# Side-chain choices in a minibinder against hydroxymyristoyl-ACP dehydratase

The target was hydroxymyristoyl-ACP dehydratase from Bacteroidales, an enzyme of fatty acid synthesis. The site combined loops, short helical stretches and a strand with exposed backbone.

Target sequence, possibly one domain of the protein: MTLNDNLYKIISSDTNKRSFRLELIPDCTIYKAHFPGKPITPGVCIIQMASELLSLLMKREMALTTVSNAKFLSIINPLETKNITFTFRKISDGHDNSINVSATITEKDMVFSRLSLIYRCK

Starting 92-residue minibinder: GVDEIMKEVEKDVKEKGEPSVVNLPAKHDPKNPNIVGLPSFLVEPDKDDKGKINVYYQESSLDLKKNIVRIGKPQPPKRMSYDEFKEVIKNN

In silico complex, binder last:
Amino acid sequence: MTLNDNLYKIISSDTNKRSFRLELIPDCTIYKAHFPGKPITPGVCIIQMASELLSLLMKREMALTTVSNAKFLSIINPLETKNITFTFRKISDGHDNSINVSATITEKDMVFSRLSLIYRCK
Amino acid sequence: GVDEIMKEVEKDVKEKGEPSVVNLPAKHDPKNPNIVGLPSFLVEPDKDDKGKINVYYQESSLDLKKNIVRIGKPQPPKRMSYDEFKEVIKNN
């Protein structure tokens, strides 16, 4: 399923900062499985959210081809942290129409995750 | 490495009494590079024994062609020692 409007909602975006402010949806069925009674945003969902948001930012369907690095530094519990910000810190051209993307996921002074991803435009 | 992971687990769980999340490195499946596995553990202090932890394991993956997140079925936690968890991490 698409995570937009199921796991998270976009509250606002800033094209100049390449950022999206999100609200998490604790009632999403994913949180029943990960983990029962202890909702934690799965790392695979954080990566998929990056792909969905990048496609919106670039106004094209972006296909993730490589997870170069994914660091999950702090737990994102949707009951404790209702809002997060995705920031695409670097978007640069690579080989063979690939696009190298760096993203950070934050709220206030806390950094939850850092991602290094490679996409292809569709 | 494993030693660095265990230092963070002990800092969070033993010293602070807080849950710790361990994400193993995301890996493309060598037989199908469109599948990216990202196994994770939630580690909590045991309420009765400070030398024990409760470990929740979650299989998860991305299918990059189908654009699908797959979350494995929840499993009951396993009670173990820090040394036992270190072996679990080594074997994954």
């Amino acid at each position: 399923m698409t995570l937009n409007d199921n796991l998270y909602k976009i509250i606002s975006s800033d094209t100049n900062k390449r950022s999206f402010r999100l609200e998490l949806i604790p009632d999403c069925t994913i949180y029943k499985a990960h983990f029962p009674g202890k909702p934690i945003t799965p790392g695979v969902c954080i990566i998929q959210m990056a792909s969905e948001l990048l496609s919106l930012l670039m106004k094209r369907e972006m296909a993730l081809t490589t997870v170069s690095n994914a660091k999950f530094l702090s737990i994102i519990n949707p009951l404790e942290t209702k809002n997060i910000t995705f920031t695409f810190r670097k978007i640069s051209d690579g080989h063979d129409n690939s696009i190298n993307v760096s993203a950070t996921i934050t709220e206030k002074d806390m950094v939850f995750s850092r991602l290094s991803l490679i996409y292809r435009c569709k | 490495g494993v030693d660095e992971i265990m230092k963070e687990v002990e800092k969070d769980v033993k010293e602070k009494g807080e849950p710790s999340v361990v994400n193993l490195p995301a890996k493309h499946d060598p037989k199908n590079p469109n599948i990216v596995g990202l196994p994770s553990f939630l580690v909590e202090p045991d309420k009765d024994d400070k030398g024990k932890i409760n470990v929740y394991y979650q299989e998860s993956s991305l299918d990059l062609k189908k654009n699908i997140v797959r979350i494995g079925k929840p499993q009951p936690p396993k009670r173990m020692s820090y040394d036992e968890f270190k072996e679990v991490i080594k074997n994954n």

On the target, the loop from H34 to P42 led into a helix beginning at G43 and V44, while L64 through F72 supplied the strand. A script chose the mutations, applying each set to the best design so far, called the reference. All structures and binding outcomes here were computed predictions rather than measurements.

## 1. E44->W/S60->L/I71->Q

The predicted interface with E44->W/S60->L/I71->Q was worse than that of the starting design, which remained the reference. Binder E44 had formed a salt bridge with target K38, whereas tryptophan found no lasting partner. L60 added contacts with target H34 and P42, and Q71 traded target P42 for I30. Either the lost charge pair or crowding at position 60 could have been responsible.

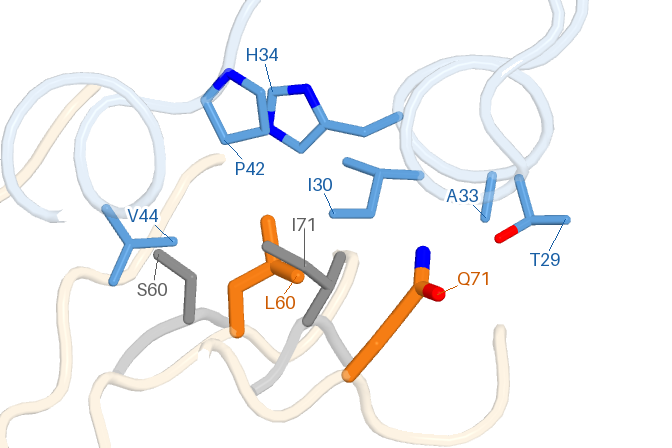
I71->Q and S60->L, with old side chains in gray, new ones in orange, and target residues including I30, H34, P42 and V44 in blue. The close-ups each come from a single predicted structure, whose polar contacts are dashed; the discussion ignores those that don't recur across predictions.

## 2. N23->Q

The effect of N23->Q on predicted binding was favorable, and this variant became the reference. Asparagine had rested against target F72. Glutamine kept that contact and added hydrogen bonds to the backbone of target T41 and G43, probably because its extra methylene let the amide reach them. Binder A26 also gained a backbone-to-backbone hydrogen bond with target A70.

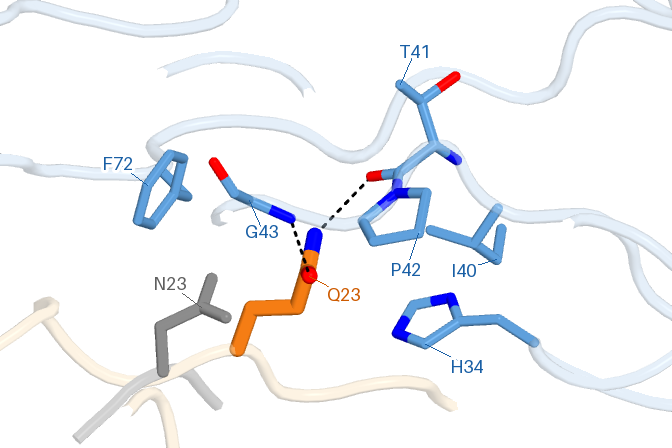
N23->Q beside target T41, G43 and F72.

## 3. Q23->M/S40->F/S61->M

The Q23->M/S40->F/S61->M variant was predicted to bind far less tightly than the reference and was dropped. M23 still touched target F72 but, having no amide, lost both hydrogen bonds. F40 leaned on target F35, while position 61 still only grazed target V44. The missing bonds, including that of binder A26, were a plausible cause, though bulk at position 40 may have contributed.

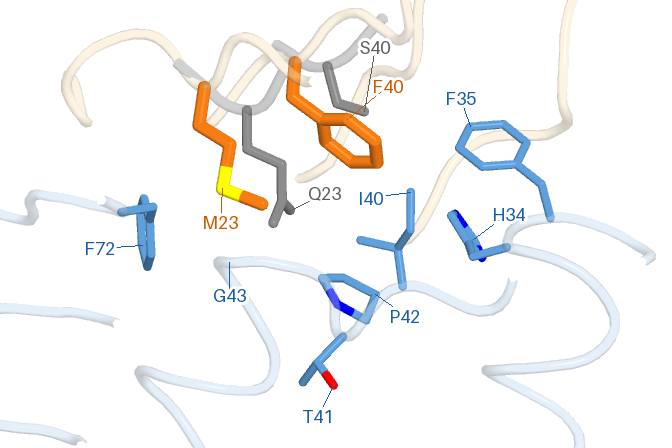
Q23->M and S40->F near target F35, T41, G43 and F72.

## 4. L62->N

L62->N was predicted to weaken binding, so leucine stayed. Both side chains lay against target V44 and I47, and asparagine even added a hydrogen bond to the backbone of that valine. One bond probably could not repay the cost of stripping water from an amide between two aliphatic residues.

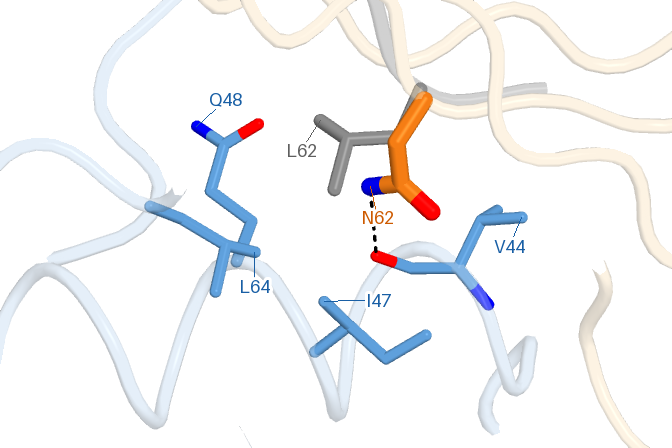
L62->N beside target V44, I47 and Q48.

## 5. L38->S/P74->V

With L38->S/P74->V, the modelled interface improved, giving a new reference. L38 had covered target G43, V44 and F72, which serine only brushed. V74 reached target F35, where proline had lacked a stable contact. Binder A26 also settled against target F72, suggesting that the fit had adjusted, but neither mutation could be credited alone.

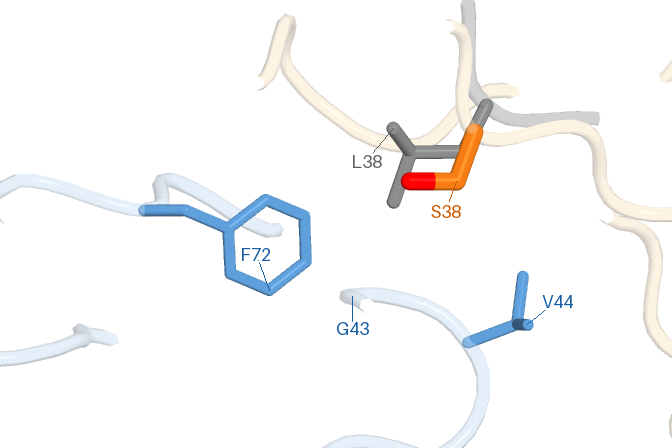
L38->S facing target G43, V44 and F72.

## 6. S60->F/L64->D

The computed effect of S60->F/L64->D was strongly detrimental, and the pair was discarded. Serine had scarcely met the target, whereas F60 pressed against target I30, H34 and P42. Aspartate lost the contacts that binder L64 had made with target L64 and T65. An oversized ring, the loss of hydrophobic packing, or both could explain the drop.

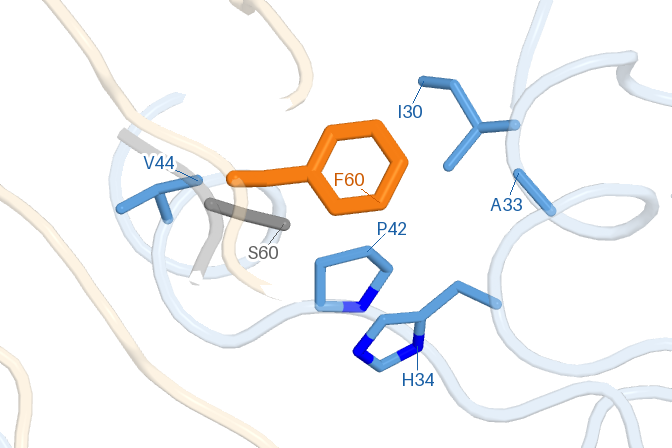
S60->F among target I30, H34 and P42.

## 7. L64->I/V74->I

The L64->I/V74->I variant was predicted to bind about as tightly as the reference, which was retained. Binder I64 preserved the contacts with target L64 and T65, and I74 touched target P36 as well as F35. These conservative swaps apparently offered much the same hydrophobic surface.

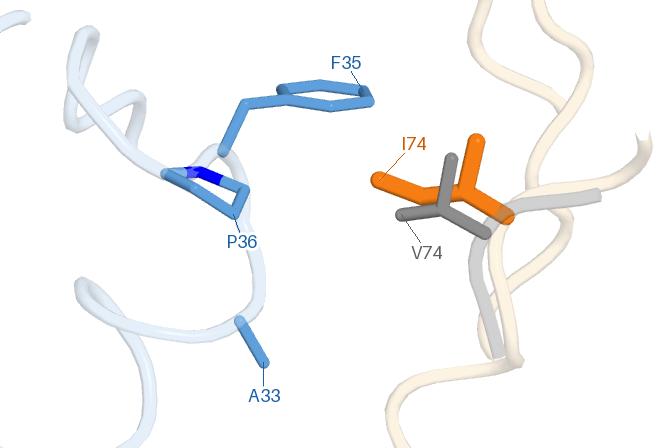
V74->I near target A33, F35 and P36.

## 8. K11->E/H28->Q

Adding K11->E/H28->Q made little difference to predicted binding, and neither was kept. Position 11, on a binder helix, had no persistent target contact with either charge. Like histidine, Q28 lay against target T66 and V67 and hydrogen-bonded to the latter's backbone. Its additional bond to the backbone of target T65 brought no evident benefit.

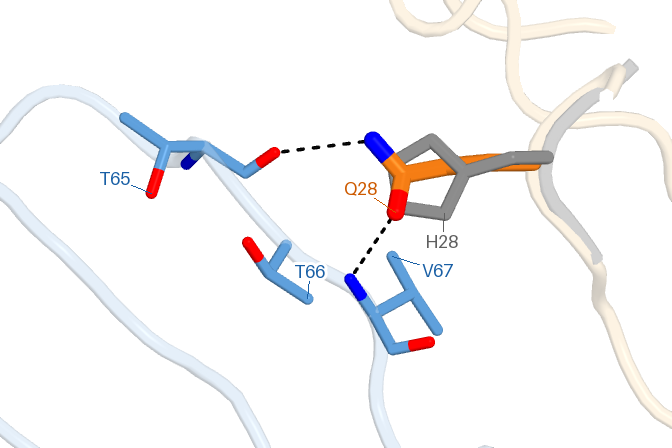
H28->Q alongside target T65, T66 and V67.

## 9. N54->F/Q58->N/S60->A

The computed interface for N54->F/Q58->N/S60->A was better, and all three mutations entered the reference. Position 54 made no consistent target contact before or after. N58 kept the hydrogen bond to the backbone of target A33 and the packing against target H34 and F35, but lost a hydrogen bond to that histidine. A60 gained a contact with target P42, and binder S38 bonded to the backbone of target G43. Compact side chains may have seated the sheet better, although no mutation was isolated.

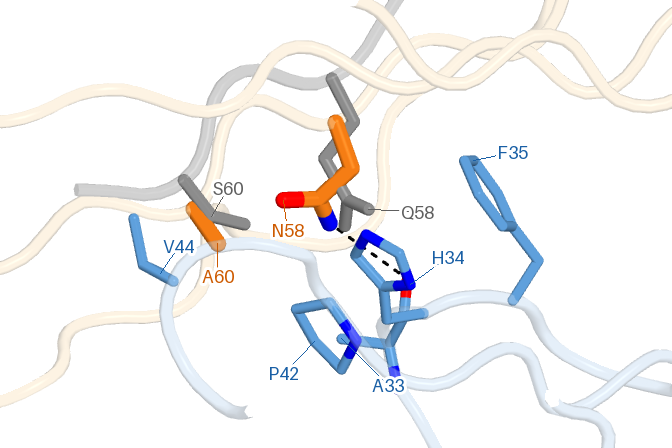
Q58->N and S60->A near target A33, H34, F35 and P42.

## 10. V74->R

The predicted effect of V74->R was roughly neutral, so valine stayed. In the current reference it touched target A33 and P36, and arginine retained only the proline contact. This loop position seemed to have room for a long, charged side chain without rewarding it.

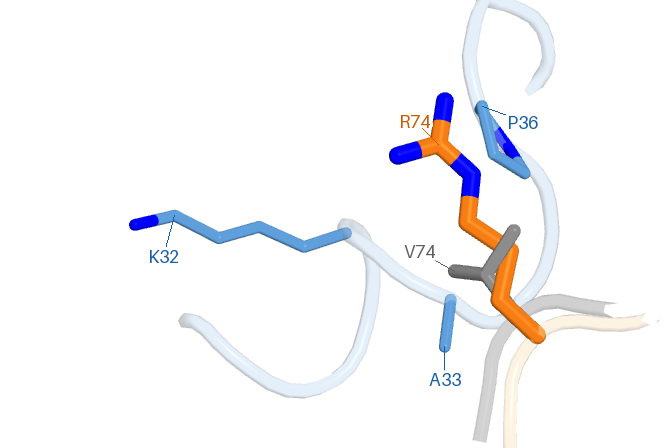
V74->R beside target K32, A33 and P36.

## 11. P25->M/S40->N

The P25->M/S40->N variant was modelled as binding less tightly and was set aside. M25, like proline, only skimmed the target strand. N40 kept serine's hydrogen bond to target H34 and added packing there, but binder S38 lost its bonds to the backbone of target G43 and V44. The larger residue at position 40 may have displaced its strand neighbor.

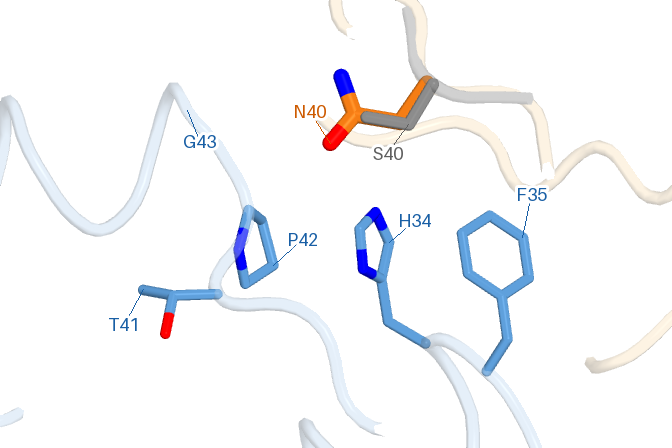
S40->N near target H34, F35 and G43.

## 12. G72->M

G72->M left expected binding essentially unchanged and was not adopted. Glycine had made only glancing contact with target A33, and methionine did no more, so the added hydrophobic group apparently found nothing to bury itself against.

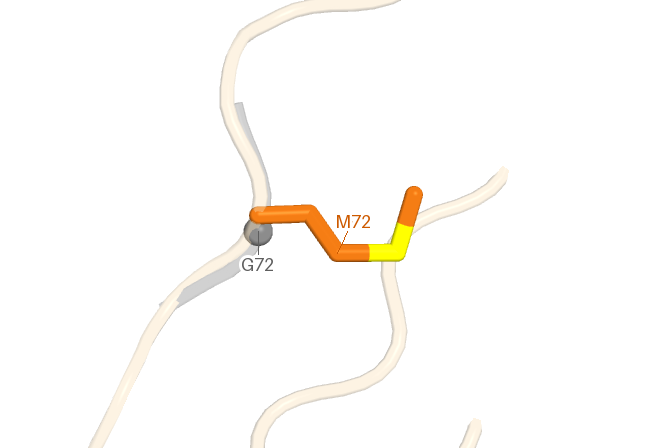
G72->M, with no target residue near enough to be drawn.

## 13. V74->I

The predicted interface with V74->I alone was about equal to that of the reference, which stood. Both residues touched target A33 and P36. As in step 7, the extra carbon offered no clear advantage.

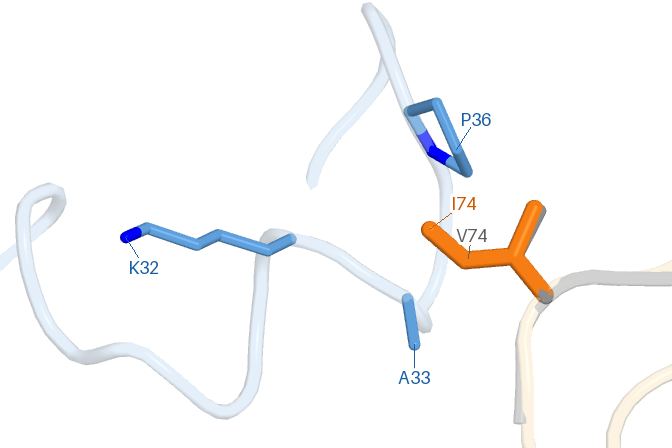
V74->I next to target K32, A33 and P36.

## 14. Y56->V

The effect of Y56->V on computed binding was close to neutral, and tyrosine was retained. Valine preserved the contact with target F35, suggesting that a modest hydrophobic group sufficed here without an aromatic ring.

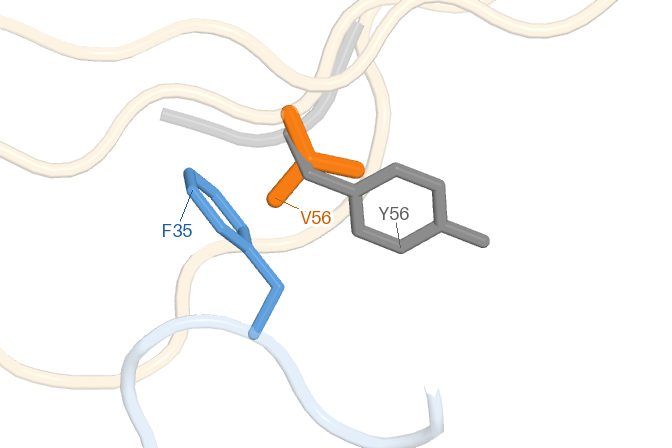
Y56->V beside target F35.

## 15. V36->M/A60->I/N67->D

The V36->M/A60->I/N67->D variant was predicted to bind much less tightly and was rejected. M36 stayed on target V67, while I60 spread beyond target P42 onto H34 and V44. D67 exchanged a hydrogen bond with target Q48 for a salt bridge with target K122. Meanwhile, binder Q23 and A26 came off target F72, and the backbone bond to target A70 disappeared. Crowding at position 60 would fit steps 1 and 6, though the other mutations could also have shifted the binder.

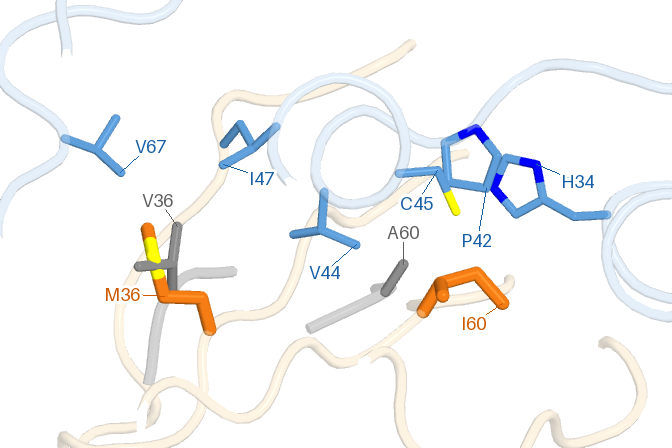
A60->I and V36->M with target H34, P42, V44 and V67.

## 16. S40->L/G72->V

Adding S40->L/G72->V weakened predicted binding, leaving the reference in place. L40 contacted target H34, F35, I40 and P42 but gave up serine's hydrogen bond to the histidine, and V72 had no lasting partner. Binder Q23 switched its backbone partner from target T41 to G43. The extra packing probably failed to compensate for the disturbed polar contacts.

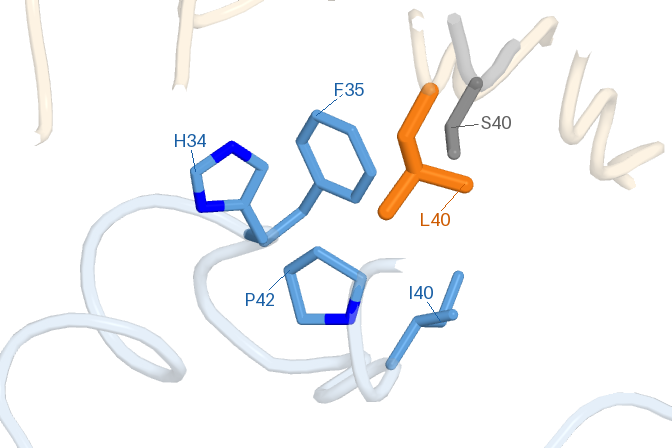
S40->L among target H34, F35, I40 and P42.

## The final design and what the target wants

The best design came from step 9 and carried N23->Q/L38->S/N54->F/Q58->N/S60->A/P74->V. Its predicted binding was far better than that of the starting design, and its interface was modelled with confidence.

Final sequence: GVDEIMKEVEKDVKEKGEPSVVQLPAKHDPKNPNIVGSPSFLVEPDKDDKGKIFVYYNEASLDLKKNIVRIGKVQPPKRMSYDEFKEVIKNN

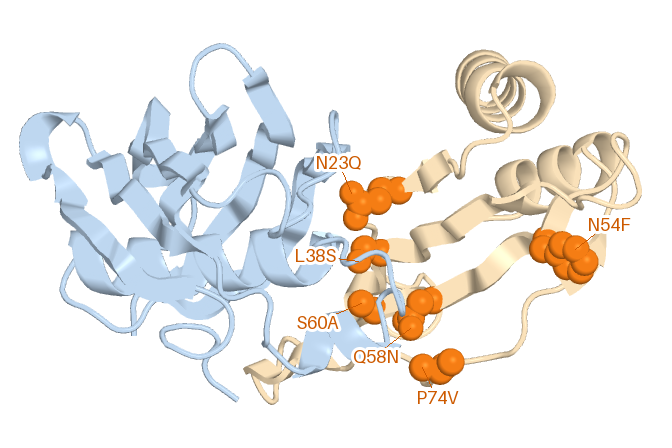
The whole final complex, with the target in pale blue, the binder in pale orange and the changed side chains as orange spheres.

The predictions favored polar groups that reached the target's backbone. The clearest case was binder Q23, which bonded to target T41 while lying against I40, F72 and I75. Binder S38 bonded to target G43 and V44, and binder N58 to target A33. The binder's A26 backbone and H28 held the target strand at A70 and V67, with glutamine also tolerated at position 28.

They also favored small residues facing target H34 and P42: serine at binder position 40 and alanine at 60. Every variant with something larger at either position fared worse, though each also carried other mutations. Hydrophobic side chains suited binder position 62 against target V44, and probably position 64 against the target strand. Binder positions 56, 72 and 74 tolerated the single mutations tried without gaining from them.

On these predictions, the things to avoid were bulk at binder positions 40 and 60, a polar replacement for L62, and probably the loss of the Q23 amide, even when the mutations added contacts of their own.